# Mutating a minibinder against a flavin reductase-like protein

The target was a flavin reductase-like domain-containing protein from Negativicutes.

Target sequence: MNTKDFQPEIFKLFDDQWGILTAGDKGAFNSMTISWGMLGTLWCMPHKGKNVCAVFVNPARYTYGFMEKSDYYTVSFFDNKKYQKALGIMGSKSGRDMDKAKASGLTPKYLEHGVTYKEAEITFVIRKIYRHELQLGQMPADVIEGFYTKGRVPHTMYIGEIIETIR

Starting binder: SDKSPKELAKMLKDGKLAKAAAKAIIRQAYKMPPRNIRKAGEELGDYLKELGVSISKVVDLVLDNIDDKLNNRKVLAFIRYAAGQDSDV

Computed backbone of the complex, before any changes:
């Protein structure tokens, strides 16, 4: 599928539909449900930019180590009514002590660059090109109060180039 | 009647009341405005941690009691917030 032919309701895609972020490979991978994300264009040269997907992972997450070590990650989207329980498991349970893929009932699909699930309606295969730890001093006070009290560490932002879009 | 996050956590700790608490979470999440779900979920999660109640077992119990023919988005959001930002997902 050509990435530019994917035309979602962009403000509902992450916030309402949610996605699954997966990092690692056939040997070891982990997935988590995500509801923050961005799609866009970055680093034109001169006119044709990279199609990018940005995601945000808290350093406290088990998935964080997989994101830090991996050159690639996937973001996949599902019929979220049909796969409600899977999204619940992936968003609420640890992969450290269990096989989340098995518990979720989703079937891993091993790619040249990463892991997705056969049940996904769309998968972005993404090459990581930038990371940045969000800084408290650059946030509005209401965001700090809502998300980053009690010693909570800010999320790390990952920006990656979408190298393949799979339907 | 609606239960507070503290009451729900105590019920979840009590095995005899755990299923009733899961059903209450589901019923209350359906009625809750989206902006209130995060606060209620996080408060529940804090009390569960204080009482030593496994969030994984609570997630299972809630998911076992949803009606999967309905839109359970608010219920799923509630348990994600109860698992919290520092959950090991």
């Amino acid at each position: 599928m050509n990435t530019k032919d994917f035309q979602p309701e962009i403000f509902k895609l992450f916030d309402d539909q949610w996605g699954i972020l997966t990092a690692g490979d056939k040997g070891a991978f982990n997935s988590m449900t995500i509801s923050w994300g961005m799609l866009g264009t970055l680093w034109c040269m001169p006119h044709k930019g990279k199609n990018v997907c940005a995601v945000f992972v808290n350093p406290a997450r088990y998935t964080y180590g997989f994101m830090e070590k991996s050159d690639y990650y996937t973001v996949s989207f599902f019929d979220n009514k049909k796969y409600q329980k899977a999204l619940g498991i992936m968003g609420s349970k640890s992969g450290r002590d269990m096989d989340k893929a098995k518990a979720s009932g989703l079937t891993p699909k091993y790619l040249e660059h990463g892991v997705t699930y056969k049940e996904a309606e769309i998968t972005f295969v993404i090459r990581k090109i930038y990371r940045h730890e969000l800084q408290l001093g650059q946030m509005p006070a209401d965001v700090i109060e809502g998300f980053y009290t009690k010693g909570r560490v800010p999320h790390t932002m990952y920006i990656g180039e979408i190298i393949e879009t799979i339907r | 009647s609606d239960k507070s996050p503290k009451e729900l956590a105590k019920m979840l700790k009590d095995g005899k009341l755990a299923k009733a608490a899961a059903k209450a979470i589901i019923r209350q999440a359906y009625k809750m405005p989206p902006r209130n779900i995060r606060k209620a979920g996080e408060e529940l999660g804090d009390y569960l941690k204080e009482l030593g109640v496994s969030i994984s077992k609570v997630v299972d119990l809630v998911l076992d009691n949803i009606d999967d023919k309905l839109n359970n988005r608010k219920v799923l959001a509630f348990i994600r917030y109860a698992a919290g930002q520092d959950s090991d997902v």

All structures and outcomes here were computed by a structure prediction model, and real binding may differ.

## Helices 4 and 5 and their loops

The first candidate changed the binder's serine 56 to alanine, lysine 69 to proline and alanine 83 to serine. Ser56 had grazed target Lys93, Lys69 had no stable partner, and Ala83 had rested on target Ser92. Computed binding went down sharply, so the starting design remained the incumbent, the best so far. The model could not place the candidate reliably, perhaps because proline constrained the loop.

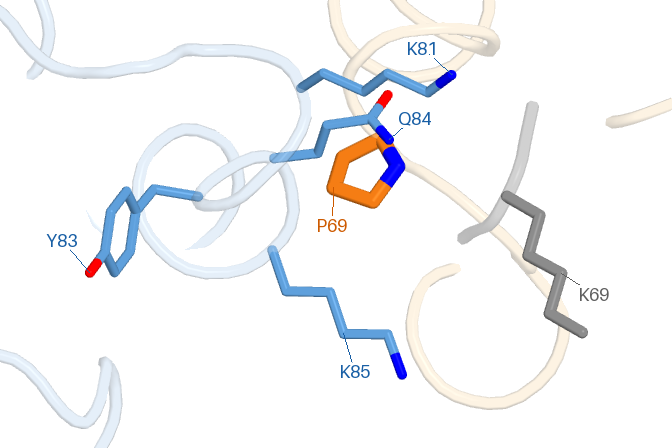
Lysine 69 to proline near target Lys81, Gln84 and Lys85, with the old side chain gray, the new one orange and target residues blue. Dashes in these pictures mark polar contacts in a single prediction; the text counts only contacts that most of the models share.

Next came isoleucine 66 to methionine, arginine 73 to lysine and aspartate 88 to serine. On the target, Ile66 had touched Lys85, Arg73 had engaged Asp16 and Trp18, and Asp88 had hydrogen-bonded to Tyr62's backbone. This candidate was predicted to bind better and became the incumbent. Met66 reached target Gln84 as well as Lys85. Lys73 kept Trp18, bonded to the target's Asp15 backbone and formed a salt bridge with Asp16, while Ser88 had no steady partner. Broader packing and charge pairing may both have helped.

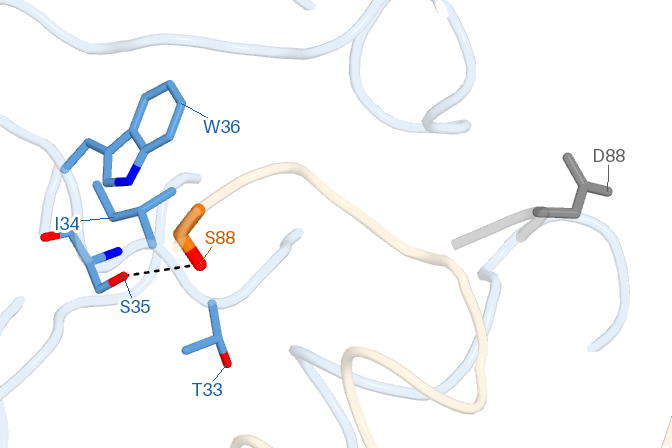
Aspartate 88 to serine, with target Thr33, Ile34, Ser35 and Trp36.

Leucine 63 to methionine was paired with asparagine 72 to serine. Leu63 had packed against target Lys85 and Gly88, and Asn72 against target Gln84, to which its backbone also bonded. The pair was predicted to be very harmful and was dropped. No trustworthy complex emerged, though these sites may depend on leucine's branched shape and asparagine's reach.

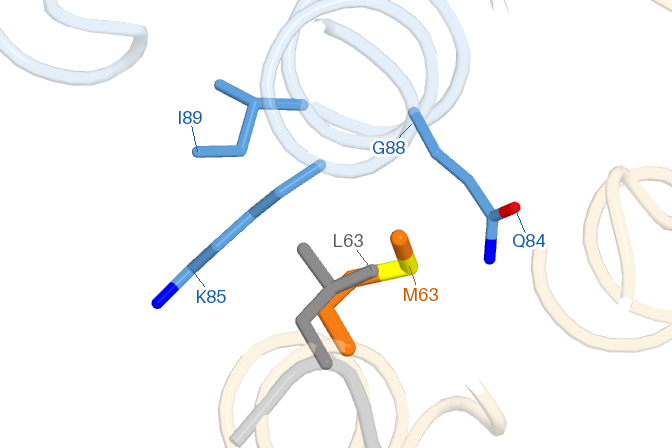
Leucine 63 to methionine, with target Gln84, Lys85, Gly88 and Ile89.

## Helix 3 and the tail

Lysine 69 to asparagine accompanied serine 87 to proline. Lys69 had only brushed target Lys81, and Ser87 had no lasting contact. By the model, this candidate was far less likely to bind, and the incumbent stayed. Asn69 found no partner and Pro87 met target Phe147, but the binder shifted, losing Arg38's hold on target Gly146 and Phe147 and Asp46's salt bridge to target Lys150. Even residues with little contact may shape how the binder sits.

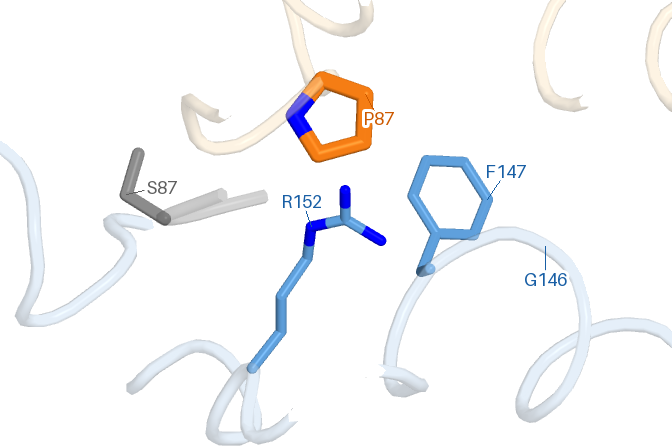
Serine 87 to proline, with target Gly146, Phe147 and Arg152.

Another candidate took arginine 38 to tyrosine, aspartate 46 to asparagine and lysine 69 to tyrosine. Arg38 had lain on target Gly146 and Phe147, Asp46 had paired with target Lys150, and Lys69 had skimmed target Lys81. Predicted binding was severely impaired, so none was kept. The binder moved, with Tyr69 packing on target Gln84, Lys85 and Gly88. Tyr38 barely reached the target and neutral Asn46 lost the salt bridge, which probably outweighed that gain.

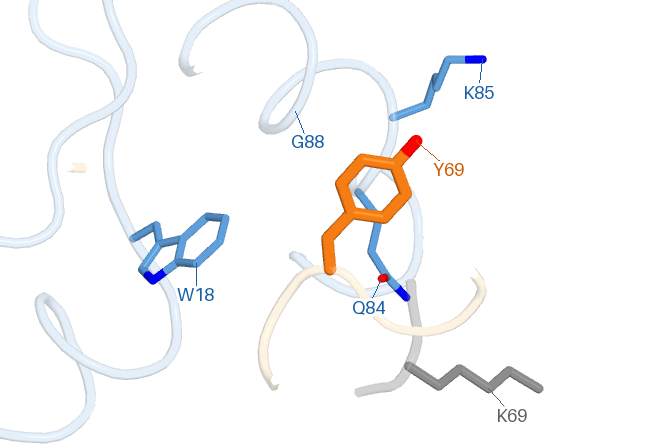
Lysine 69 to tyrosine, with target Trp18, Gln84, Lys85 and Gly88.

Arginine 38 to methionine was then combined with valine 89 to aspartate. Arg38 had bonded to the target's Gly146 backbone and packed on Phe147, while Val89 had no settled contact. Computed binding went up, making this the new incumbent. Met38 gave up the hydrogen bond but stayed on Phe147, and Asp89 lay against target Tyr62 and Ser94. Methionine plausibly suited the aromatic ring, and aspartate the basic surroundings of target Arg61 and Arg96, though neither mutation was tested alone.

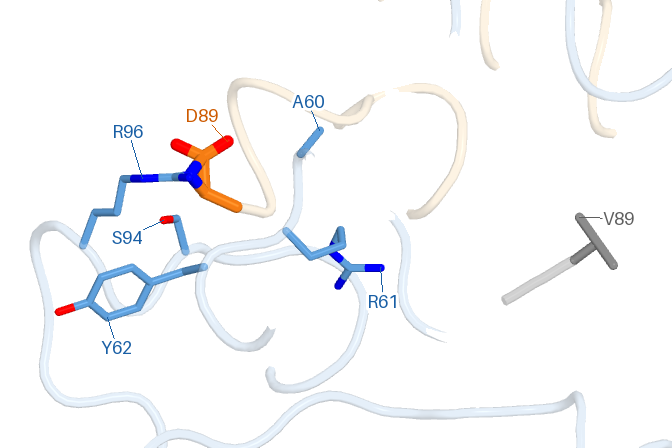
Valine 89 to aspartate, with target Arg61, Tyr62, Ser94 and Arg96.

## Around target Trp18 and Gln84

Methionine 66 to asparagine came with tyrosine 81 to tryptophan. Met66 had covered target Gln84 and Lys85, and Tyr81 had scarcely touched target Phe147. The candidate was predicted to bind much worse and was discarded. Trp81 packed on Phe147, but Asn66 only grazed Gln84, and binder Lys73 lost some of its hold on target Asp16. A short polar side chain probably could not replace methionine's packing.

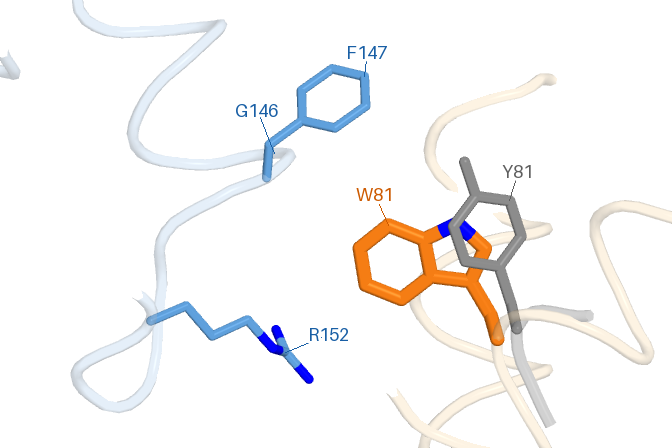
Tyrosine 81 to tryptophan, with target Gly146, Phe147 and Arg152.

The next mutations were leucine 70 to proline, lysine 73 to asparagine and alanine 83 to glutamine. On the target, Leu70's backbone had bonded to Gln84, Lys73 had engaged Asp15, Asp16 and Trp18, and Ala83 had touched Ser92. Together they were predicted to be very harmful, leaving the incumbent in place. Asn73 bonded to Asp15 and Gln83 to Ser92's backbone, but the Asp16 salt bridge vanished. Pro70 lost Gln84, possibly because proline has no backbone hydrogen to donate.

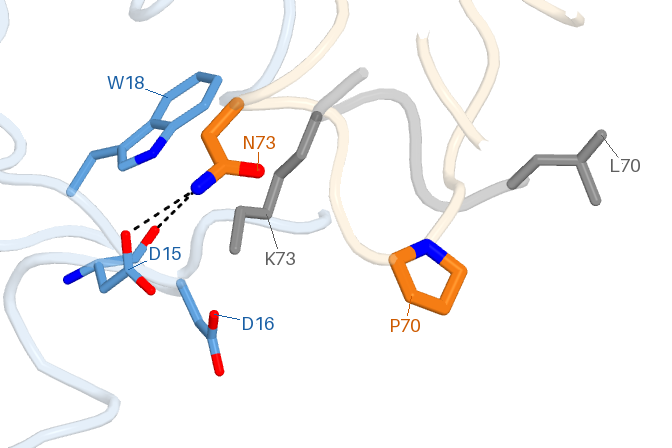
Lysine 73 to asparagine and leucine 70 to proline, with target Asp15, Asp16 and Trp18.

Lysine 73 to glycine was tried with leucine 76 to tyrosine. Lys73 had spanned the target's Asp15, Asp16 and Trp18, and Leu76 its Trp18, Gln84 and Gly88. Computed binding fell steeply, and neither was retained. The binder shifted, and although Tyr76 kept leucine's partners, Gly73 hardly met Trp18. Glycine removed the positive charge and may also have loosened helix 5.

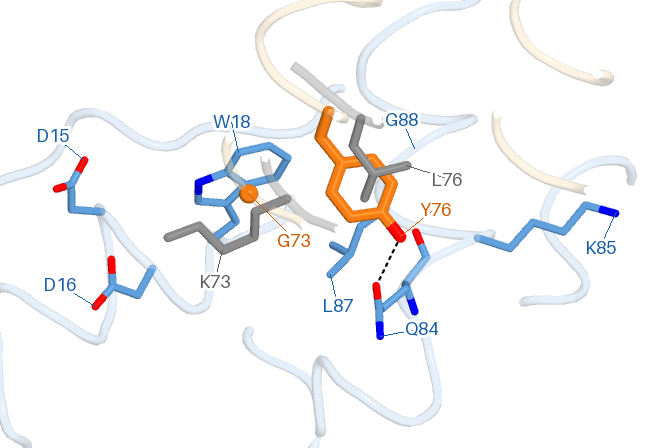
Leucine 76 to tyrosine and lysine 73 to glycine, with target Asp16, Trp18, Gln84 and Gly88.

Methionine 66 to glutamine joined lysine 73 to alanine, altering the residues that had held target Gln84 and Lys85, and target Asp15, Asp16 and Trp18, respectively. The model made this candidate much less likely to bind, so it was set aside. Gln66 merely brushed Gln84, and Ala73 kept only Trp18. Since glutamine is about as long as methionine, position 66 seemed to need nonpolar character, while alanine could not pair with an aspartate.

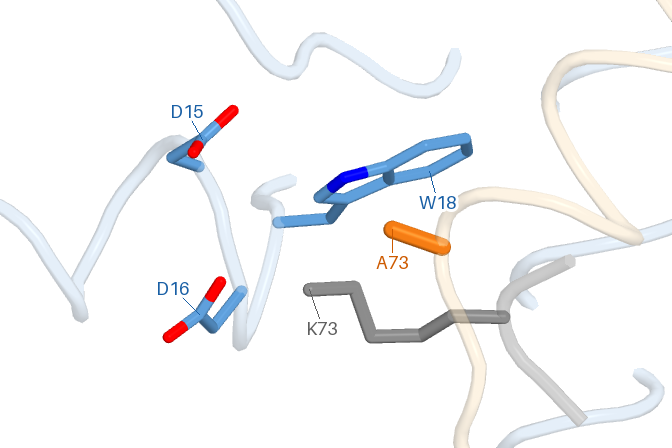
Lysine 73 to alanine, with target Asp15, Asp16 and Trp18.

## Helix 4 and the target's Lys85 to Ser94 stretch

One candidate changed leucine 63 to histidine, asparagine 72 to alanine and serine 88 to asparagine. On the target, Leu63 had packed on Lys85, Gly88 and Ile89, Asn72 had gripped Gln84, and Ser88 by now bonded to Arg61. The set was predicted to impair binding greatly and was rejected. His63 kept only Lys85, Ala72 only the backbone bond to Gln84, and Asn88 barely reached Arg61. Thinner contact at each site probably added up.

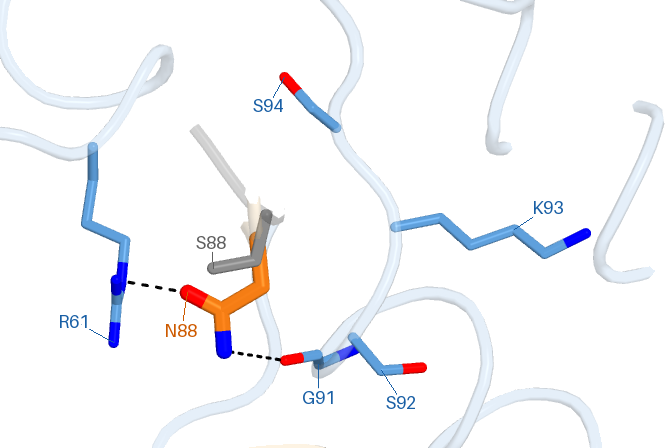
Serine 88 to asparagine, with target Arg61, Ser92 and Ser94.

Valine 59 to aspartate went with lysine 69 to glutamate. Val59 had sat against target Ser92 and Lys93, whereas Lys69 had no regular partner. Computed binding dropped far below that of the incumbent, which stayed. The model found no dependable placement. Putting a charge in valine's packing site may have been costly despite the nearby target lysine.

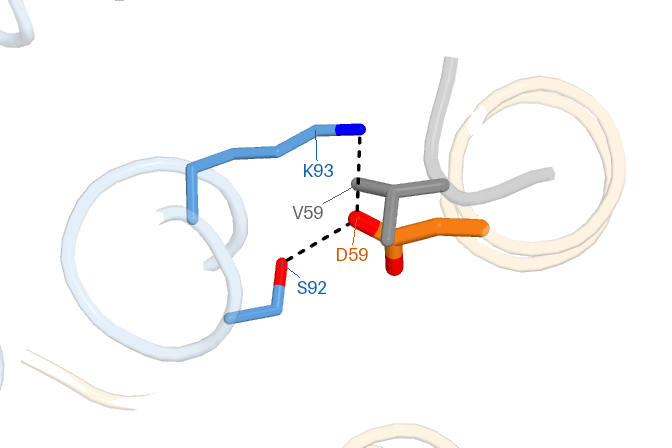
Valine 59 to aspartate, with target Ser92 and Lys93.

Aspartate 60 to threonine and aspartate 64 to leucine followed. Asp60 had formed a salt bridge with target Lys93, and Asp64 had lightly touched target Lys85. This candidate was predicted to bind worse and was not adopted. Thr60 hydrogen-bonded to Lys93, and Leu64 made no stable contact. Removing negative charge opposite these lysines probably weakened the attraction.

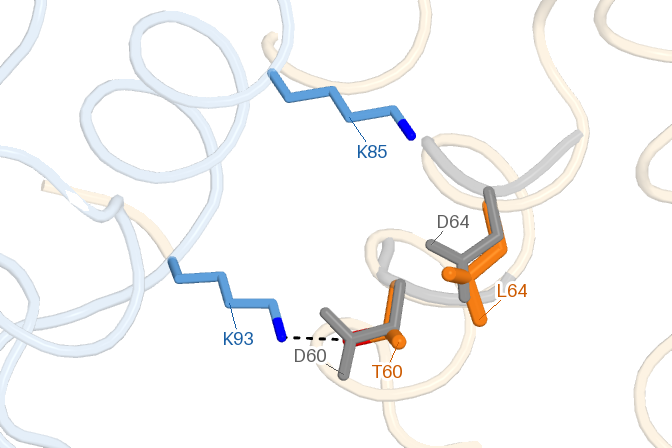
Aspartate 60 to threonine and aspartate 64 to leucine, with target Lys85 and Lys93.

Leucine 63 to asparagine, alanine 83 to histidine and aspartate 89 to threonine came together. On the target, Leu63 had touched Lys85, Gly88 and Ile89, Ala83 had touched Ser92, and Asp89 had touched Tyr62 and Ser94. The trio was predicted to be highly harmful and was abandoned. Without a credible complex the cause was unclear, though losing leucine's nonpolar packing was a plausible contributor.

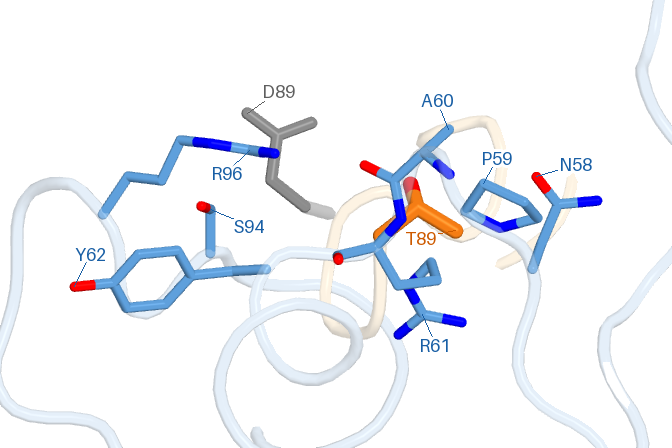
Aspartate 89 to threonine, with target Arg61, Tyr62, Ser94 and Arg96.

## The tail near target Arg61 and Tyr62

Aspartate 89 to threonine was also tried with asparagine 72 to lysine. Asp89 had rested on target Tyr62 and Ser94, and Asn72 had hydrogen-bonded to target Gln84. By the model, binding became far less likely, and the incumbent held. The binder repositioned, with Thr89 meeting target Thr33, Ser35, Arg61 and Gly91. Lys72 packed on target Trp18 and Gln84 without hydrogen bonds, and binder Met38 left target Phe147. The new contacts apparently did not repay those losses.

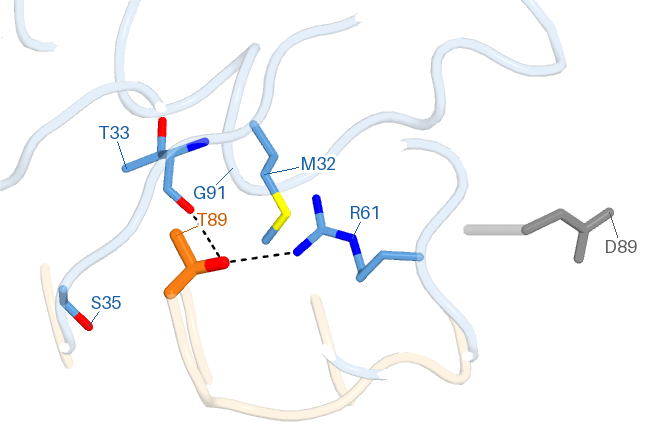
Aspartate 89 to threonine, with target Thr33, Ser35, Arg61 and Gly91.

Aspartate 46 to lysine was combined with leucine 63 to threonine and serine 88 to aspartate. On the target, Asp46 had paired with Lys150, Leu63 had covered Lys85, Gly88 and Ile89, and Ser88 had bonded to Arg61. Computed binding went down, and the incumbent was kept. Lys46 lost the salt bridge and Thr63 retained only Lys85. Asp88 gained a salt bridge to target Lys100 and took over Tyr62 and Ser94 from binder Asp89, so its gain was probably partly a trade.

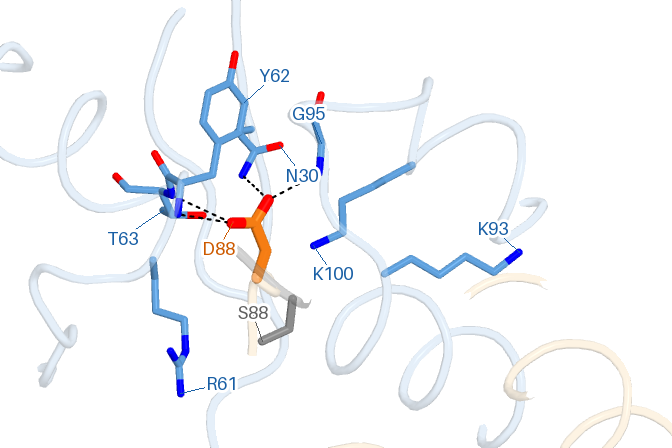
Serine 88 to aspartate, with target Arg61, Tyr62 and Lys100.

## The whole interface

The best design, predicted to bind better than the start and with a confidently modelled interface, carried Met38, Met66, Lys73, Ser88 and Asp89.

Final binder: SDKSPKELAKMLKDGKLAKAAAKAIIRQAYKMPPRNIMKAGEELGDYLKELGVSISKVVDLVLDNMDDKLNNKKVLAFIRYAAGQDSSD

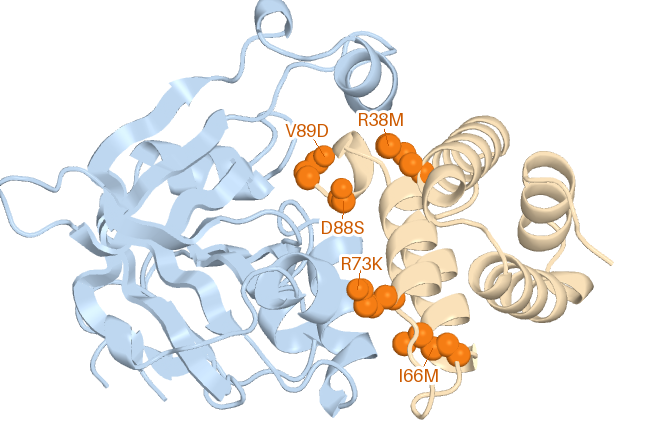
The final complex, with the target pale blue, the binder pale orange and side chains that differ from the start as orange spheres.

Because mutations always came in groups, preferences at single positions are inferences. The predictions favored a long, positive residue at binder position 73, lying on target Trp18 and pairing with Asp16. Against the target's Gln84 to Lys93 stretch, they favored nonpolar Val59, Leu63, Met66 and Leu76 and a small Ala83, with Asn72 and the loop backbone bonding to Gln84. They also favored acidic residues at 46 and 60 facing target Lys150 and Lys93, methionine at 38 on target Phe147, and a Ser88 and Asp89 tail beside target Arg61 and Tyr62.

The predictions argued against polar replacements at binder positions 59, 63 and 66, short neutral residues at 73, prolines in the loops, and removing the acids that face target lysines. Every candidate that replaced binder Leu63, Lys69 or Asn72 was predicted to bind much worse or, in one case, plainly worse, although Lys69's sparse contacts did not explain why it should matter.